# Helix against helix and strand: a minibinder on a DUF3558 domain protein

The target is a DUF3558 domain-containing protein from a Cyclobacteriaceae bacterium.

Target sequence: MNRYTHSFIVLITLGLVACSSKQESTVETATPSKEVDTETLKANLKSQVCAFLTIAEVATITGIAEEMGSVSGYDGTTGHYCSYNWNDFGKEIKFAYVFSTFGNIEKVAESLAMFKASDSLEPVTLNVGEKAAFWGEGNSRLSVFYTDVQLYVDMLKTDFTDKKSIAIKIVEKALE

Starting binder sequence: MKKEDKKIEKEVKKQIRLAKKYEDNIEVRFLIDQIKFFWPLVKKFRKSGNDKMAEVAKKRAKELLKILKKAVKDLKKKK

The predicted pose of the binder on its target:
């Protein structure tokens, strides 16, 4: 009974409905682009960073078969990390929430100022309530800045020709 | 370039090289990438006369380096 209540295959369909219901409530609450973006993000990321973006969703974005991949999370001293891995294809995508050891308001503002001052990064717009976003750390990373948190997607261990587009879709999907 | 900065640059290169053995750990990879981002900014800011931001970038890179060294040390204990 708990397995069908959790229903992993049905979760793709019924889970989207449940996630849509939860996200609809969160989106309605997070309409202002101010503090709600970061406080809601921090609360949700502290519980399960890999729950923001399932292996099925990453598979849809990348076109790689879901059943060939795996997902693992890691709670580190500098953030919460999620790895989506297709070892048979030598690909790994990392999604990270970088918090409090770097992510207090002052440290995030310092990092943002350094990113803006760098001439090797491409500014991008995602329309997910971000203060700023940049592509191009080693032509493989998307960094997204809010008031007191930085997110990133790392595509270094991939060979996609459209890494930037994939990274953008990942952040957009995770924050729906 | 300041004499202290040259010493830190050598330490950065050494610690990144040592940490690459543990790149299967996602936090180690994150730390390496962030150090590789912030450390070169020290030179850029000094060349542009922005010593204030050069010191900020240096402080951040040193903090990250300290965290990286601890993470590597902890991973070595598991061997």
């Amino acid at each position: 009974m708990n397995r069908y209540t959790h229903s992993f295959i049905v979760l793709i369909t019924l889970g989207l409905v449940a996630c849509s219901s939860k996200q609809e409530s969160t989106v309605e609450t997070a309409t202002p682009s101010k503090e709600v973006d970061t406080e809601t993000l921090k609360a949700n990321l502290k519980s399960q960073v890999c729950a923001f973006l399932t292996i099925a969703e990453v598979a849809t974005i990348t076109g790689i078969a879901e059943e060939m991949g795996s997902v693992s999370g890691y709670d580190g001293t500098t953030g919460h990390y999620c790895s989506y891995n297709w070892n048979d294809f030598g690909k790994e995508i990392k999604f990270a929430y970088v918090f409090s050891t770097f992510g207090n308001i002052e440290k995030v503002a310092e990092s943002l100022a350094m990113f803006k001052a760098s001439d090797s990064l491409e500014p991008v717009t995602l329309n997910v309530g971000e203060k700023a976003a940049f592509w191009g750390e080693g032509n493989s990373r998307l960094s997204v800045f809010y008031t007191d948190v930085q997110l990133y997607v790392d595509m270094l261990k991939t060979d996609f020709t459209d890494k930037k587009s994939i990274a953008i879709k990942i952040v957009e999907k995770a924050l729906e | 370039m300041k004499k202290e900065d040259k010493k830190i640059e050598k330490e950065v290169k050494k610690q990144i090289r040592l940490a690459k053995k543990y790149e299967d750990n996602i936090e180690v990879r994150f730390l390496i990438d962030q150090i590789k981002f912030f450390w070169p900014l020290v030179k850029k800011f000094r060349k542009s006369g922005n010593d204030k931001m050069a010191e900020v970038a240096k402080k951040r890179a040193k903090e990250l380096l300290k965290i990286l060294k601890k993470a590597v040390k902890d991973l070595k204990k598991k061997k």

Every structure here is a computer model, and every binding effect was predicted from those modelled interfaces, not measured.

## Helix 2 and helix 3 across the target's surface

The first mutant, built on the starting design as the reference, carried Glu27His, Phe30Gly and Phe37Ile on binder helix 2 and Leu64Asn on helix 3. Glu27 had packed against the target's Tyr74, Gly76, Thr77 and Tyr81 and hydrogen-bonded to Thr78. Phe30 had lain on Thr78, Tyr81, Val98 and Tyr152, and Phe37 on Met114, Phe115, Ser118, Leu121 and Glu137. Leu64 had no lasting contact. When these swaps were put into the binder, its predicted affinity for the target fell, and the reference stayed as it was. His27 made no stable contact, Gly30 only grazed Arg141, and Ile37 kept just Glu137. Losing two aromatic rings probably cost nonpolar contact, though the pose also shifted.

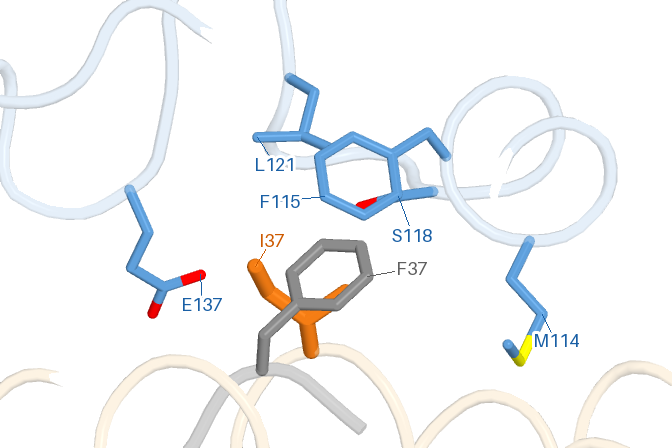
Phe37Ile, with the old side chain in gray, the new one in orange, and the target's Met114, Phe115, Ser118, Leu121 and Glu137 in blue. The close-ups each come from a single predicted structure, whose polar contacts are dashed; only those that persist from model to model count as bonds in the text.

The second mutant paired Glu27Thr with Arg60Trp on helix 3. In the reference, Arg60 formed a salt bridge with the target's Glu110, hydrogen-bonded to Ser111 and to the backbone of Lys107, and packed on Phe102 and Met114. Glu27 held the contacts already described. With both swaps made, binding would probably be compromised, according to the prediction, so neither was kept. Thr27 had no steady partner, and Trp60 rested on Ser111 and Met114. Trp cannot replace the charge pairing of Arg, which may explain part of the loss.

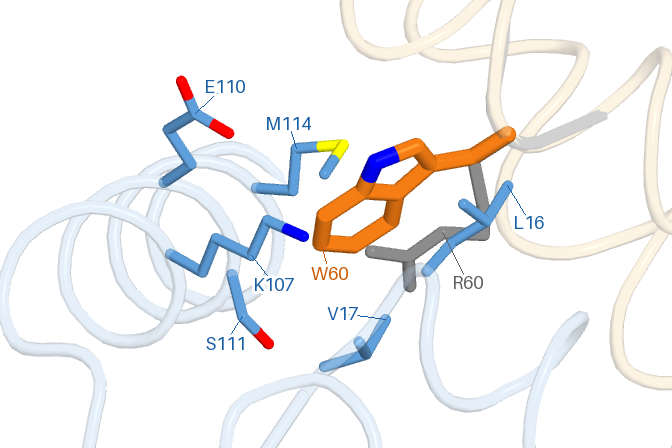
Arg60Trp, with the old binder laid onto the new pose, near the target's Lys107, Glu110, Ser111 and Met114.

The third mutant made four swaps on helix 2: Ile26Leu, Phe38Tyr, Leu41Phe and Ser48Lys. Ile26 had packed on the target's Tyr74, Tyr81 and Lys94, Phe38 on Ser111 and Met114, and Leu41 on Met114 alone. Ser48 had touched nothing steadily. With these swaps, the binder's engagement with the target was predicted to be greatly enhanced, and all four were carried into a new reference. Phe41 now reached Met114, Ser118 and Leu121, and Lys48 formed a salt bridge with Asp119. Leu26 lay on Ser72 and Tyr74, and Tyr38 on Met114. The larger ring at 41 and the new charge pair at 48 are plausible contributors, but the pose shifted and no swap was tested alone.

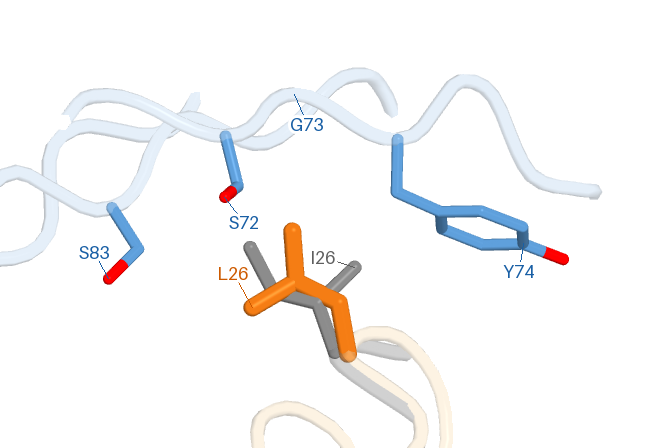
Ile26Leu, with the old binder laid onto the new pose, beside the target's Ser72, Gly73, Tyr74 and Ser83.

## Positions 27, 30 and 37 beside the target's strands

The next mutant combined Phe30Met, Phe37His, Lys48Leu and, on helix 3, Val56Thr. In the new reference, Phe30 packed on the target's Tyr81 and Lys94, Phe37 on Phe115, Asn139 and Arg141, and Val56 on Glu110 and Met114. Lys48 paired with Asp119. Placed in the reference, the four swaps were predicted to shift binding sharply in the unfavorable direction, and they were dropped. Met30 actually touched more residues, namely Tyr74, Thr78, Tyr81 and Phe99, and His37 hydrogen-bonded to Glu137 and Arg141. Leu48, however, merely brushed Ala117 and Asp119. The lost charge pair may have outweighed those gains.

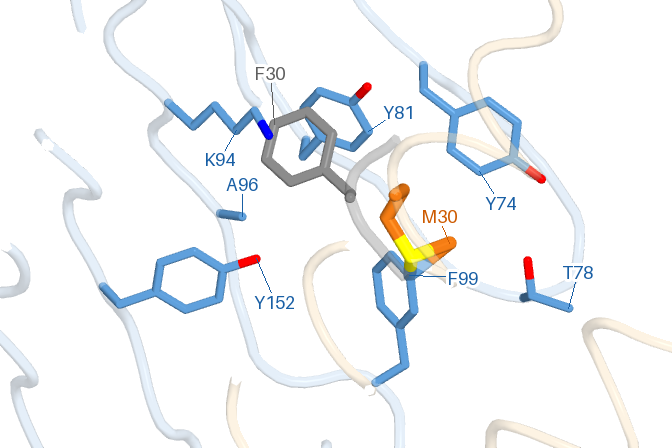
Phe30Met, with the target's Tyr74, Thr78, Tyr81, Lys94 and Phe99 among the residues drawn.

Glu27Val and Phe37Ser came together in the following mutant. Glu27 now packed on and hydrogen-bonded to the target's Tyr74, while Phe37 kept its place on Phe115, Asn139 and Arg141. For this variant, binding was expected to be far weaker than the reference's, which therefore stood. Val27 packed on Tyr74 and Tyr81, and its backbone hydrogen-bonded to Tyr81. Ser37 kept only a hydrogen bond to Arg141. Ser is too small to replace the nonpolar surface of Phe, a likely part of the cost.

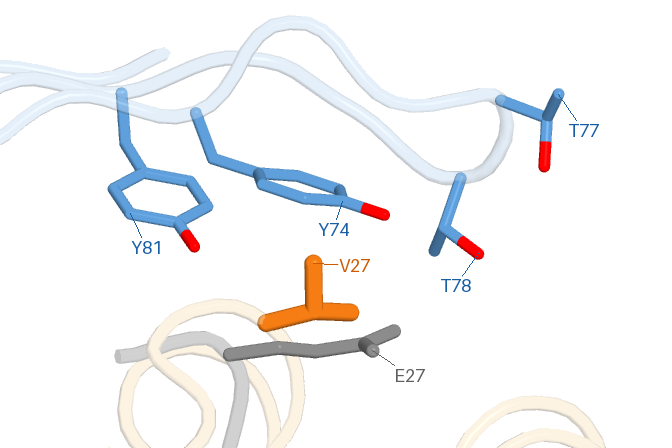
Glu27Val, facing the target's Tyr74, Thr77, Thr78 and Tyr81.

Another mutant brought in Glu27Leu, Phe30Tyr and Lys48Tyr on helix 2, with Met53Tyr on helix 3. Met53 had packed on the target's Ala113, Met114 and Ala117; the other three residues had the reference contacts given above. Relative to the reference, these swaps made the predicted interaction with the target much weaker, and none was retained. Tyr30 packed on His80, Tyr81, Phe99 and Tyr152 and hydrogen-bonded to the backbone of Tyr97 and Phe99, and Tyr53 kept all of Met53's partners. Leu27 and Tyr48 had only glancing contacts. Losing a charged residue at both 27 and 48 probably hurt more than the new contacts helped.

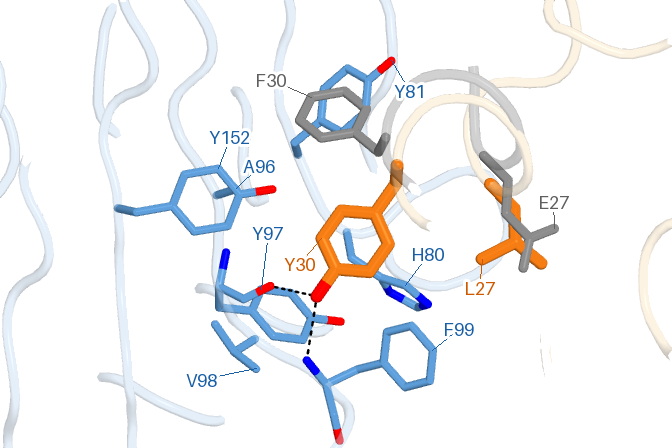
Phe30Tyr and Glu27Leu, near the target's Tyr81, Tyr97, Phe99 and Tyr152.

Next came Leu26Asn, Phe30Leu, Phe37Glu and Phe45Ala. Leu26 had packed on the target's Ser72 and Tyr74, and Phe45 on Met114, Ala117 and Ser118; Phe30 and Phe37 were as before. When these swaps entered the binder, its affinity for the target was predicted to fall steeply, so the reference was unchanged. Asn26 hydrogen-bonded to Tyr81, Leu30 packed on Gly79 and Phe99, and Glu37 formed a salt bridge with Arg141. Ala45 had no stable contact. Its short side chain probably left nonpolar surface uncovered, although the four effects cannot be separated.

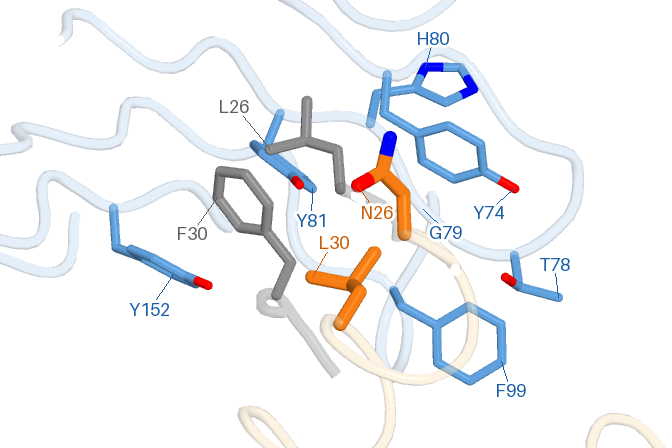
Phe30Leu and Leu26Asn, with the target's Tyr74, Gly79, Tyr81 and Phe99 among the residues drawn.

## The polar edge around Lys94 and Arg141

This mutant carried Phe30His and Gln34Glu. Phe30 had packed on the target's Tyr81 and Lys94, and Gln34 had hydrogen-bonded to Tyr81 and packed on Tyr152. If both swaps were made, the prediction said, binding would probably be improved, by a plain margin. Both were carried forward into a new reference. His30 stayed on Tyr81 and hydrogen-bonded to Lys94. Glu34 formed a salt bridge with Arg141, hydrogen-bonded to Tyr152 and still packed on it. A negative charge facing Arg141 is a sensible source of the gain, but His30 may have shared in it.

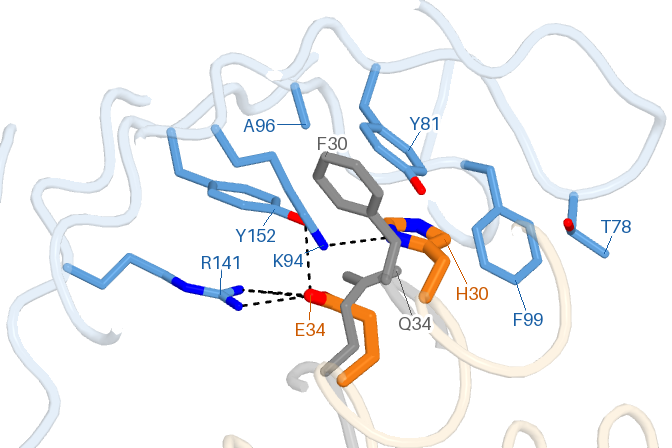
Phe30His and Gln34Glu, facing the target's Tyr81, Lys94, Arg141 and Tyr152.

Two aromatic residues were then exchanged for other aromatics, Phe37Trp and Phe45Tyr. Phe37 still sat on the target's Phe115, Asn139 and Arg141, and Phe45 on Met114, Ala117 and Ser118. With these swaps, the binder's engagement with the target was predicted to be severely impaired, and the reference held. Yet Trp37 and Tyr45 kept all those partners, and Tyr45 added hydrogen bonds to the backbone of Met114 and Ser118. Binder Phe41 lost Ser118. The added bulk may have fitted poorly, but the contacts alone do not account for so large a drop.

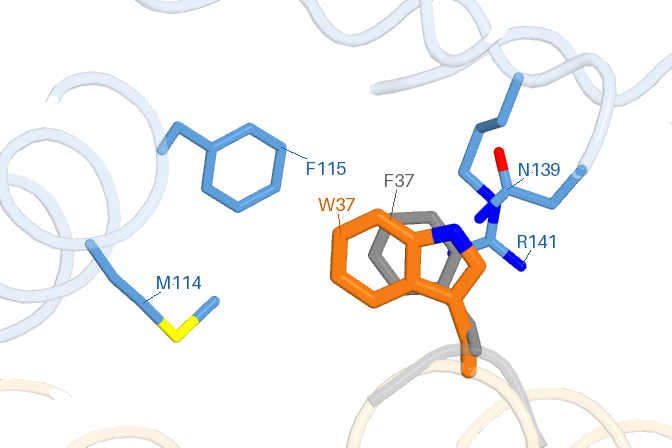
Phe37Trp, against the target's Met114, Phe115, Asn139 and Arg141.

The mutant after that held Glu27Gln, Asp33Met, Phe37Tyr and Phe41Ile. In the reference, Glu27 packed on the target's Tyr74 and Thr78 and hydrogen-bonded to Thr78; Asp33 formed salt bridges with Lys94 and Lys157; Phe41 packed on Ser118 and Leu121. Phe37 was unchanged. Placed in the reference, the set was predicted to shift binding unfavorably, and it was set aside. Gln27 held Tyr74, Tyr37 gained Gly136 and Glu137, and Ile41 touched only Glu137. Met33 packed on Lys94 and Asp154 but could not form a salt bridge, a probable cost, though the pose had shifted too.

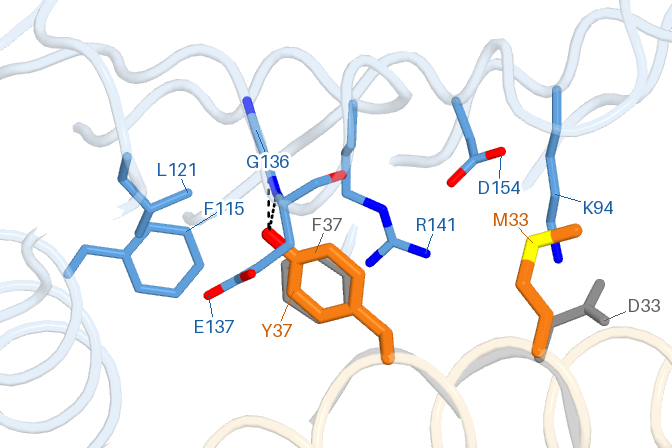
Phe37Tyr and Asp33Met, near the target's Lys94, Phe115, Glu137, Arg141 and Asp154.

## The patch around Met114

Arg29Gly, Tyr38Met, Lys44Leu and Val56Ala were tried together. Arg29 had formed a salt bridge with the target's Glu92, though it also lay near the like charge of Lys157. Tyr38 packed on Met114, Lys44 grazed Ser120, and Val56 packed on Glu110 and Met114. For this variant, binding was expected to be much weaker than the reference's, and the swaps were discarded. Met38 still covered Met114, Leu44 packed on Ser118, and Ala56 kept Glu110 alone. Gly29 touched nothing steadily, so losing the Arg29 charge pair is one likely cause among several.

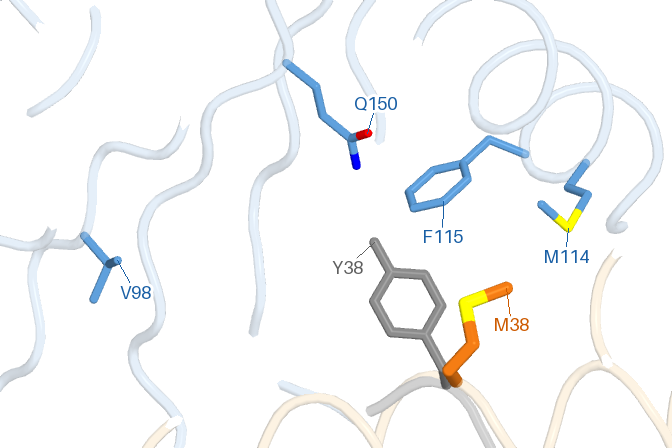
Tyr38Met, beside the target's Val98, Met114, Phe115 and Gln150.

Phe45Met was joined by Glu63Arg on helix 3. Phe45 had packed on the target's Met114, Ala117 and Ser118, while Glu63 had only skimmed Ser100. Relative to the reference, the pair made the predicted interaction with the target weaker, and the reference remained. Met45 kept the same three partners, and Arg63 touched Ser100 as lightly as Glu63 had. Val56 lost Met114. These contacts do not clearly explain the result; the missing aromatic ring at 45 is one possibility.

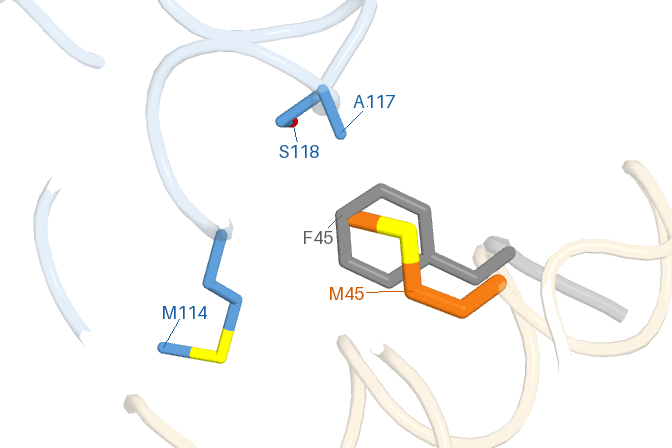
Phe45Met, over the target's Met114, Ala117 and Ser118.

Glu27Gln returned, this time with Phe37Gln. Glu27 had its reference contacts with the target's Tyr74 and Thr78, and Phe37 its own with Phe115, Asn139 and Arg141. When both swaps were put into the binder, its predicted affinity for the target dropped heavily, and neither was adopted. Gln27 reproduced every contact of Glu27. Gln37 kept only Arg141, packing on it and hydrogen-bonding to it. That points to the lost ring at 37, although Gln27 also removed a charge and Asp33 lost its salt bridge with Lys157.

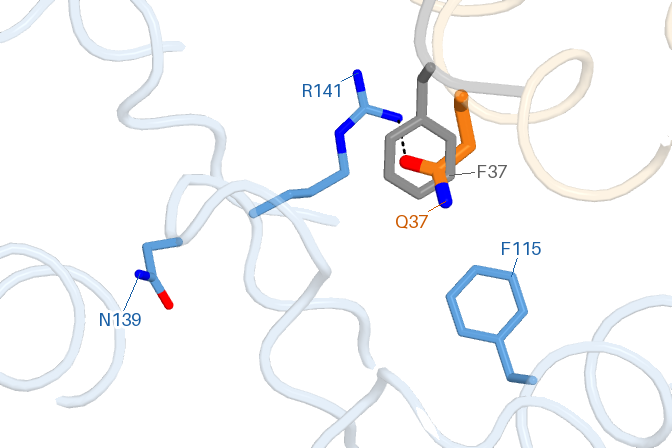
Phe37Gln, with the target's Phe115, Asn139 and Arg141.

## Phe41 and its neighbors

Here the swaps were Leu31Asp, Glu34Leu, Phe41Leu and Lys48Ile. Leu31 had no steady contact. Glu34 paired with the target's Arg141 and also held Tyr152, Phe41 packed on Ser118 and Leu121, and Lys48 paired with Asp119. If all four were made, binding would probably be badly compromised, the prediction indicated, and the reference was kept. The binder settled in a different pose. Leu34 lay on Glu137 and Gly138, Leu41 on Met114, Ala117 and Ser118, and Asp31 and Ile48 on nothing steady. The loss of two salt bridges is a reasonable partial explanation.

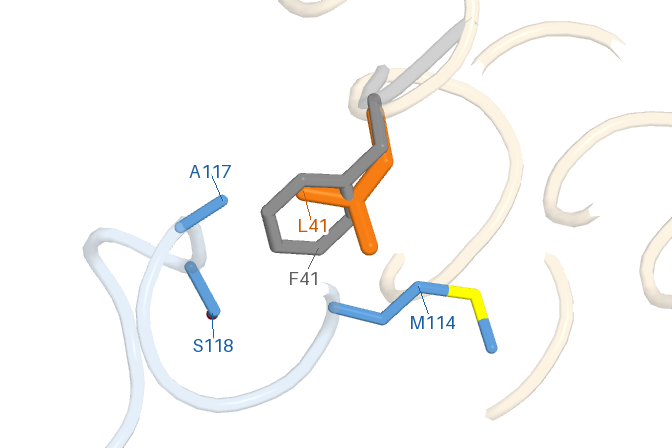
Phe41Leu, with the old binder laid onto the new pose, near the target's Met114, Ala117 and Ser118.

Phe37Ile and Phe41Leu formed the last mutant. Phe37 had packed on the target's Phe115, Asn139 and Arg141, and Phe41 on Ser118 and Leu121. With both swaps, the binder's engagement with the target was predicted to be strongly impaired, so the reference stood. Ile37 kept only Phe115, while Leu41 moved to Met114 and Ala117. The pose shifted, and His30 and Asp33 both lost Lys94. Two smaller, non-aromatic side chains probably covered the surface less well.

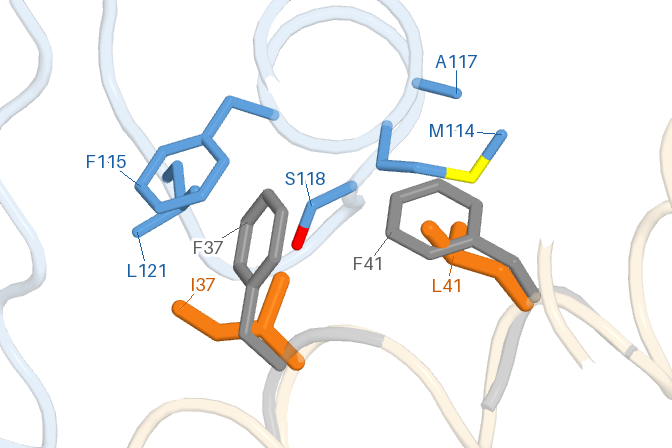
Phe41Leu and Phe37Ile, with the old binder laid onto the new pose, near the target's Met114, Phe115, Ser118 and Leu121.

## What this target wants from a binder

The best design overall was the mutant that added Phe30His and Gln34Glu to Ile26Leu, Phe38Tyr, Leu41Phe and Ser48Lys. Its binding was predicted to be far stronger than the starting design's.

Final binder sequence: MKKEDKKIEKEVKKQIRLAKKYEDNLEVRHLIDEIKFYWPFVKKFRKKGNDKMAEVAKKRAKELLKILKKAVKDLKKKK

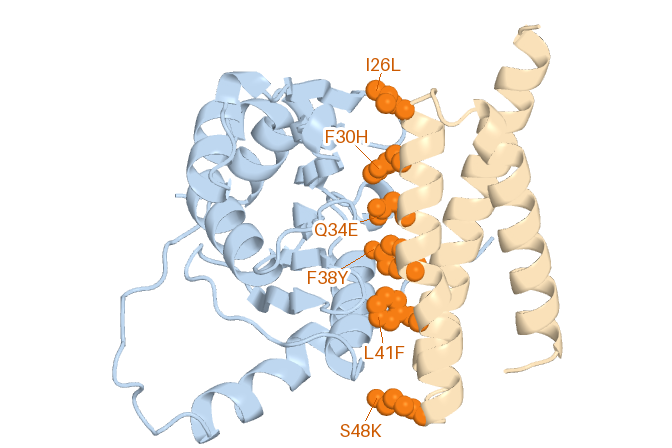
The whole final complex, with the target in pale blue, the binder in pale orange, and the side chains that differ from the start as orange spheres.

The predictions favor a helix 2 with an aromatic face and a charged edge. Phe is preferred at 37, against Phe115, Asn139 and Arg141: Ile, His, Ser, Glu, Trp, Tyr and Gln all appeared in weaker mutants, even when some contacts survived. Phe is likewise favored at 45, over Met114, Ala117 and Ser118, and at 41, near Ser118 and Leu121.

Around these, charge should match charge. Acidic residues suit 33, facing Lys94 and Lys157, and 34, facing Arg141; Lys suits 48, facing Asp119; and Glu is the safest choice at 27, beside Tyr74 and Thr78. Position 30 accepted His, while Gly, Met, Tyr and Leu came with losses.

What to avoid is trimming the aromatics, enlarging them, or replacing paired charges with nonpolar side chains. Every mutant combined swaps, so these preferences belong to patterns across sets, not to proven single effects.